Side-chain substitutions in a minibinder against calglandulin

Calglandulin is a eukaryotic protein of the calmodulin-like EF-hand family. The target had this sequence: MAQELSEEQIAEFKEAFLLFDKDGDGAISTKELGTVMRSLGQNPTEAELQEMIAKLDTDGNGTVDFPEFLNLIKRRIKHCDGEEEIRKAFQVFDRDGNGYVSAAELRHIMTKLGEKLTEEEVEEMIKEADVDGDGQVNYEEFLRIMSSK

Its binding site lay mainly in the C-terminal half, where helices formed a hydrophobic surface bordered by glutamates and a connecting loop. The binder was an 80-residue, three-helix minibinder that began with this sequence: SPAMEAALQKLYEEAKALVEFFDALLARKSKRIQRIFMRFYPKLRSILERVGRRSPKLKRKAAKVLRELDRAMEEVKADQ

Backbone model:
Amino acid sequence: MAQELSEEQIAEFKEAFLLFDKDGDGAISTKELGTVMRSLGQNPTEAELQEMIAKLDTDGNGTVDFPEFLNLIKRRIKHCDGEEEIRKAFQVFDRDGNGYVSAAELRHIMTKLGEKLTEEEVEEMIKEADVDGDGQVNYEEFLRIMSSK
Amino acid sequence: SPAMEAALQKLYEEAKALVEFFDALLARKSKRIQRIFMRFYPKLRSILERVGRRSPKLKRKAAKVLRELDRAMEEVKADQ
């Protein structure tokens, strides 16, 4: 459902790519790859960058075209976004930091955001995520649900 | 004001997390979750619109989450 990049995300990536496409030929230098990625909010390590360059620059010409760049960043964003964003979302729900999301915590957030659900409705949401039936959602269950979409 | 911006940031993070949680739960095609989502959708949408209106800093981020929210609603309607 949310695995594909939106049209707006692709346009953002293309804008960033074009800033470094000095010749206007549809390619950027592999030396600029890290800078382009950081302008998009990515933080690849040097080892990750070298691995990306090795995969993309098989003929050694030192350039990457936009389709290649887009495929690379799609894979990286999917991995990094899923892990870090899921952790951030869990922290929003796990207010007391005990490693669980309870019906009370979920109810608190939903009430704050404008609609009080009945206890039964909140429990239904928890039940849908709660694999082991203990009435709470731990981080591992949360990660599984958020990752499987 | 800095206090207002901090409050808007927190509200944005909470709304975003809830949109993402609903999106994950909706993938399971539960009619009960769909009904809950449909009731909450106008509230979530209103919150994200207000955040974007009041914070130029969050305007693009809120719009992105709004598009995710609207996409989730279109999928629910397609299941009807």

Binder helix 1 lay across target residues F93, M110, M125 and M146, while helix 2 ran past target E124 and the loop from G114 to L117. Each step made one substitution in the working design, the best variant up to that point. All structures and binding changes were computed predictions, not measurements.

In the first step, variant L25W was predicted to be a severely compromised binder. L25, on binder helix 1, had rested against target M125 and E128. The tryptophan variant could not be placed reliably on the target, so its contacts were unknown, although the indole ring was plausibly too large for the space. Leucine was retained.

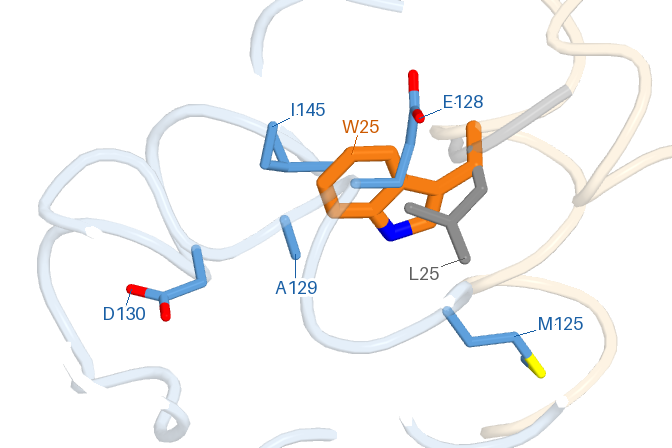
L25W, overlaid on the earlier design's pose near target M125, E128 and A129, with the old side chain gray, the new one orange and target residues blue. In every panel, a dashed line is a polar contact in that particular model; the text counts only contacts that most of the models share.

With R39K, the modeled complex seemed about as tightly bound as before. The arginine on binder helix 2 had formed salt bridges with target E115 and E121. Lysine preserved the bridge to E121 and lay against E115 and L117, suggesting that either positive side chain suited this acidic edge. The working design was unchanged.

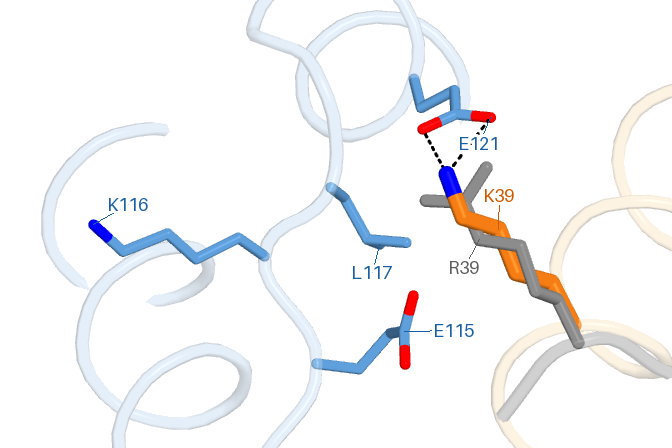
R39K beside target E115, L117 and E121.

In the R28K variant, predicted binding was about as strong as in the working design. Both side chains reached from binder helix 1 to target E128, and lysine added a hydrogen bond to that residue's backbone. The extra bond brought no evident advantage, and arginine stayed.

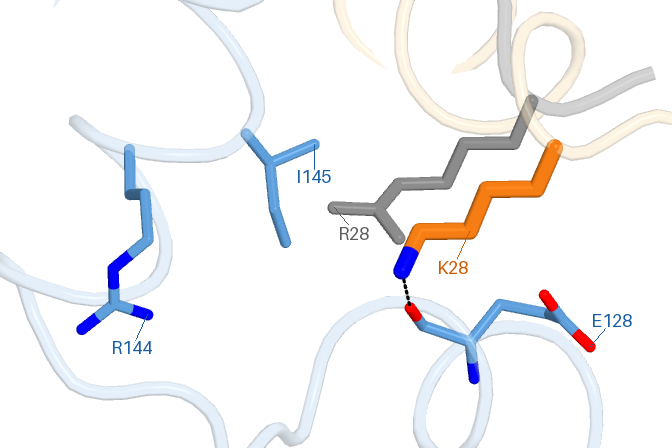
R28K near target E128, R144 and I145.

Modeling suggested that, upon S30N, the binder gained affinity for the target. S30, in the loop between binder helices 1 and 2, had only grazed target E128. Asparagine formed hydrogen bonds with both E124 and E128, probably because its longer amide side chain could reach acceptors that the serine hydroxyl could not. S30N entered the working design.

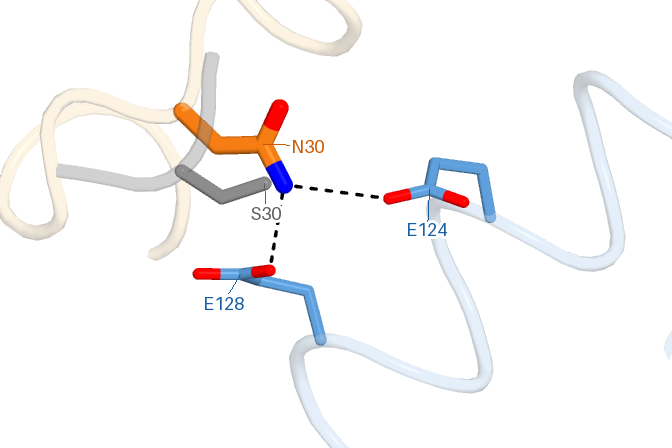
S30N with target E124 and E128.

Variant E20M behaved in the prediction as an improved binder. E20, on binder helix 1, had made only glancing contact with the target, whereas methionine settled against target E85, I86, A89 and M146. The substitution both added nonpolar packing and removed a negative charge near E85, and either effect could have helped. E20M was carried forward alongside S30N.

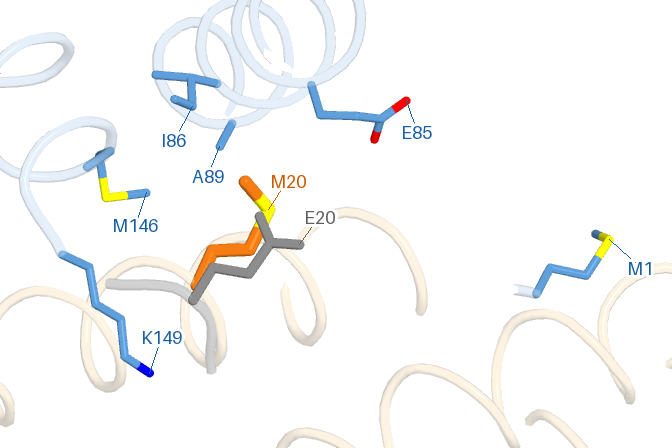
E20M among target E85, I86, A89 and M146.

With A27E, the complex seemed just as tightly bound in the model. Alanine on binder helix 1 had scarcely reached K149, the target's C-terminal residue, while glutamate lay against it and formed a salt bridge. Exposed ion pairs often do little more than repay the cost of displacing water, which may have applied here. The substitution was set aside.

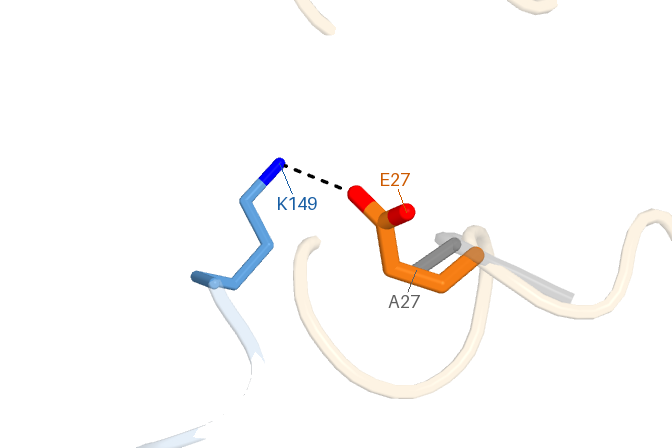
A27E next to target K149.

In the F40S variant, the predicted association was stronger than in the working design. F40, on binder helix 2, had contacted target M110, L113, G114 and E115, while serine touched only G114. Elsewhere, however, binder K43 gained hydrogen bonds to the backbone of target T111 and K112, and binder L18 gained contact with target I109, although binder E14 lost contact with target L113. Removing the ring may have let helix 2 seat more favorably against the target loop. F40S joined S30N/E20M in the working design.

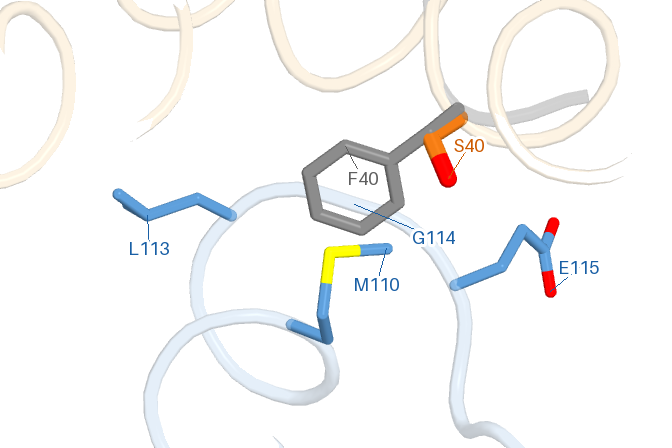
F40S facing target M110, L113, G114 and E115.

Modeling suggested that S40H cost the binder much of its affinity. In place of serine's contact with target G114, histidine pressed against M110, E115 and L117 and formed hydrogen bonds with E115 and E121. Other contacts rearranged: binder F22 lost target M110, binder R28 lost its packing against target E128, and binder I36 exchanged target L117 for E124. The ring appeared to make its own contacts at the expense of the surrounding fit, and serine was kept.

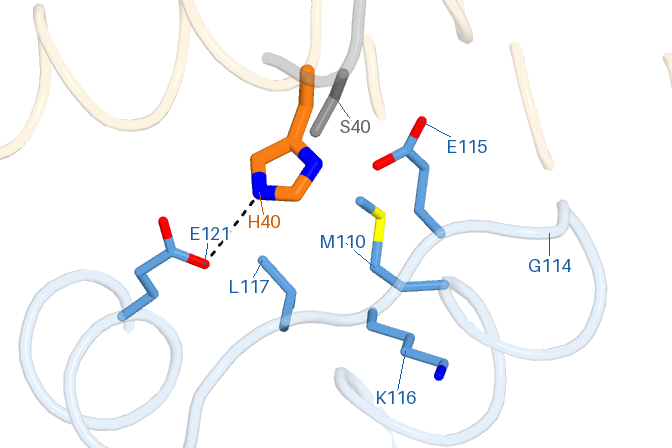
S40H with target M110, E115, L117 and E121.

Variant K64R was computed to be roughly equivalent to the working design. K64, on binder helix 3, had merely brushed target M1, and arginine found no consistent partner. The position seemed too peripheral for this conservative substitution to matter, and lysine remained.

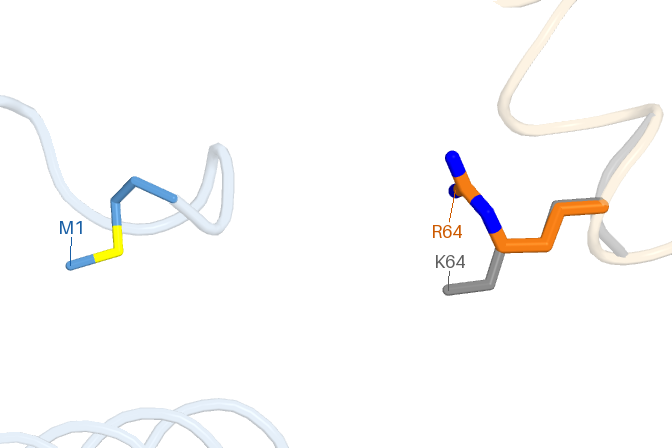
K64R and target M1.

With K16N, the predicted complex seemed about as tightly bound. On binder helix 1, a salt bridge to target E85 gave way to a hydrogen bond with the same residue, and binder E14 lost contact with target V92. A neutral polar partner apparently served E85 as well as a charged one. K16N was not adopted.

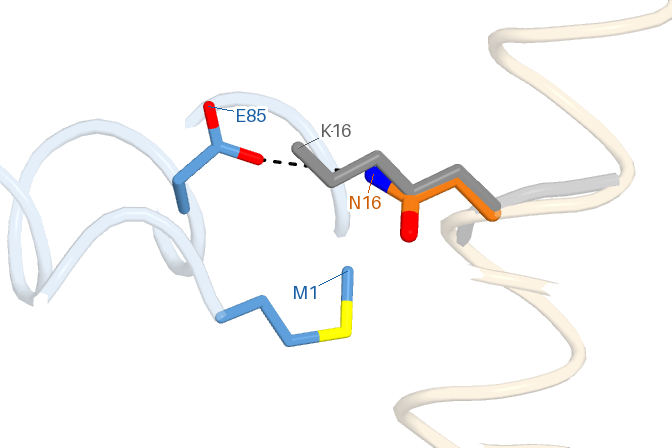
K16N near target E85 and M1.

In the R32H variant, computed binding was about as strong as in the working design. Histidine on binder helix 2 still lay against target E124 but lacked arginine's salt bridge, and binder D23 no longer packed against target K149. The bridge therefore seemed dispensable, although the working design kept R32.

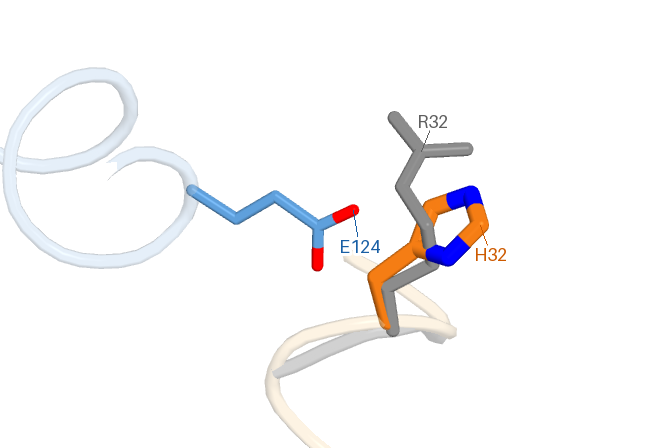
R32H beside target E124.

Upon S40W, the binder was predicted to lose affinity sharply. Tryptophan spread over target M110, L113, E115 and L117, where serine had met only G114. As with phenylalanine, binder E14 touched target L113, but binder K43 lacked its hydrogen bonds to the target backbone and binder L18 no longer reached target I109. Restoring bulk appeared to undo the seating that serine allowed, and the substitution was rejected.

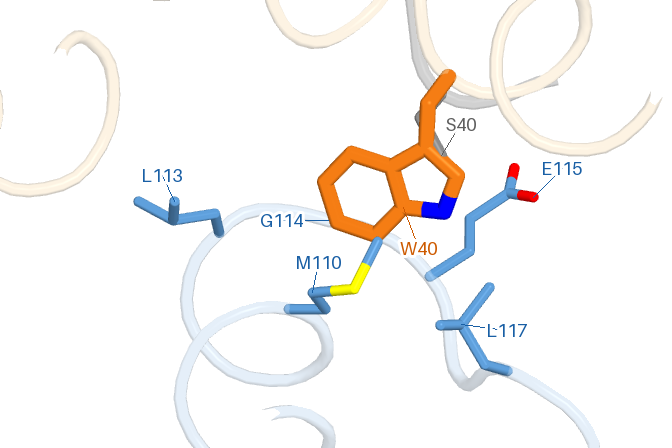
S40W against target M110, L113, E115 and L117.

Variant S40Y behaved as a greatly compromised binder in the model. Tyrosine traded serine's contact with target G114 for packing against M110 and E115 and a hydrogen bond to the M110 backbone. Binder K43 and L18 lost the same interactions as with tryptophan. Since histidine had fared poorly without those particular losses, ring bulk was the likelier common cause. Serine again stayed.

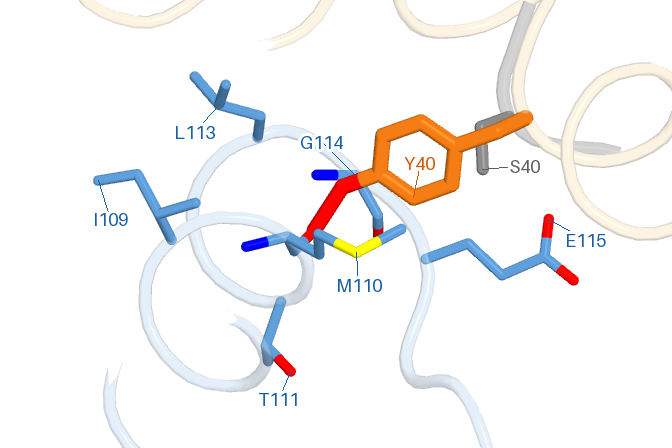
S40Y near target M110, G114 and E115.

With M20R, the modeled complex seemed about as tightly bound as the working design. Arginine gave up methionine's packing against target E85, I86, A89 and M146 for a salt bridge with E85, and binder A24 lost contact with target I145. Methionine's packing was thus apparently replaceable. Its earlier benefit may have come partly from removing glutamate's negative charge, which arginine also avoided. M20 was retained.

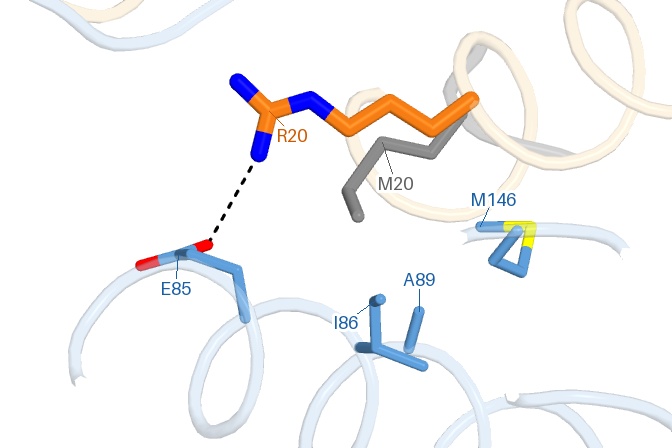
M20R among target E85, I86, A89 and M146.

When R28K was made again, now in the S30N/E20M/F40S background, predicted binding remained about as strong. Here arginine both lay against target E128 and formed a salt bridge with it. Lysine kept the packing and bonded to the E128 backbone instead, apparently an even exchange, and was not carried forward.

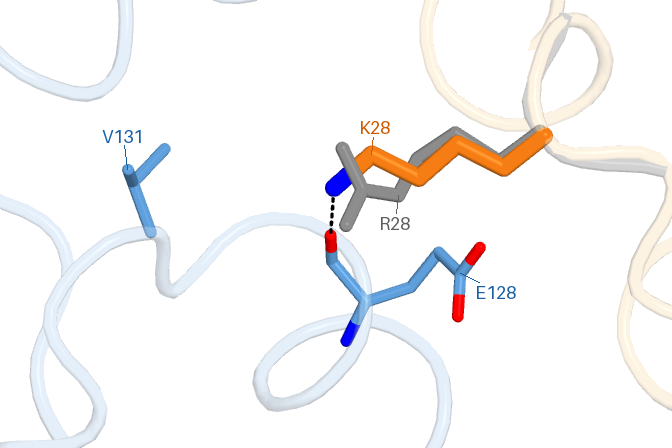
R28K with target E128 and V131.

Modeling suggested that, upon F21I, the binder suffered a large loss of affinity. F21 had extended from binder helix 1 into a hydrophobic pocket formed by target F93, L106, M125, A129 and F142. Isoleucine contacted A89, F90 and F93 instead, and binder E14 lost its contacts with target V92 and I109. Although also hydrophobic, the shorter, branched side chain probably could not fill the pocket. Phenylalanine was kept.

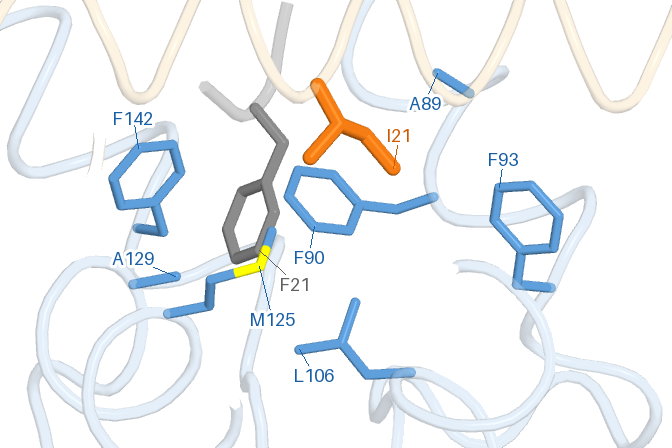
F21I with target F90, F93, L106, M125 and F142.

Variant A27D was predicted to bind about as well as the working design. Aspartate turned alanine's marginal contact with target K149 into packing and a salt bridge. As with glutamate, pairing with this terminal lysine seemed to offer little net benefit, and alanine remained.

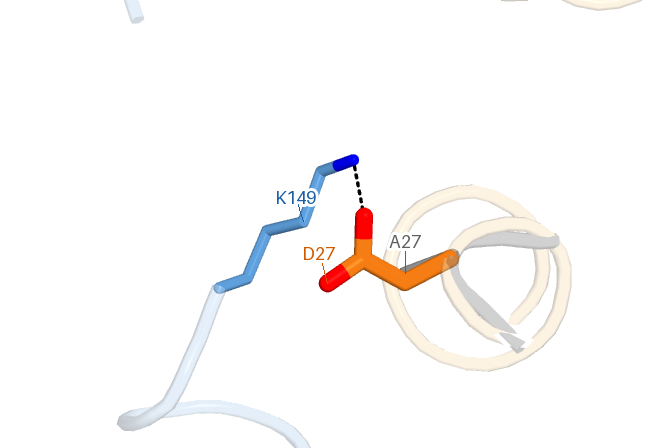
A27D next to target K149.

The best design overall was E20M/S30N/F40S, which was predicted to bind far better than the starting design and had a confidently modeled interface. Its sequence was: SPAMEAALQKLYEEAKALVMFFDALLARKNKRIQRIFMRSYPKLRSILERVGRRSPKLKRKAAKVLRELDRAMEEVKADQ

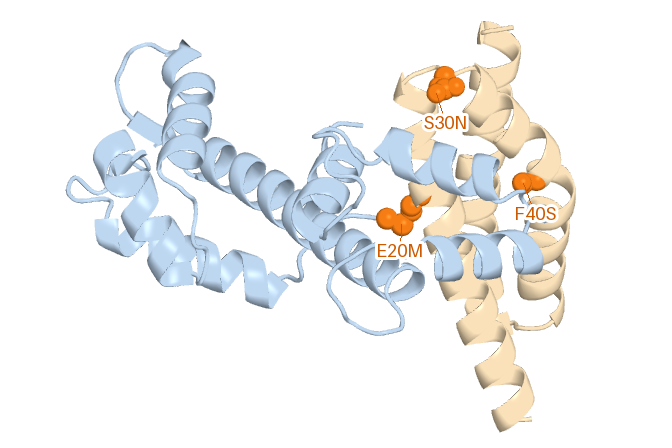
The whole final complex, with the target pale blue, the binder pale orange and the E20M/S30N/F40S side chains as orange spheres.

Taken together, the predictions favored a hydrophobic face on binder helix 1, with an aromatic F21 in the pocket around target F93 and F142 and a moderately sized L25 against target M125. Binder A17, L18, F22 and A24, with I33, I36 and I47 on helix 2, completed the nonpolar contact, although none of these was varied. Around that core, the models preferred methionine or arginine to glutamate at binder position 20, an asparagine at position 30 within reach of target E128, and a small serine at position 40 opposite target G114.

Binder positions 16, 27, 28, 32 and 39 tolerated the polar substitutions tried, and adding or removing a salt bridge there made little predicted difference. The choices the predictions disfavored were a shorter, branched side chain at position 21, a bulky tryptophan at 25, a negative charge at 20 and any aromatic ring at 40, even one that made additional contacts with the target.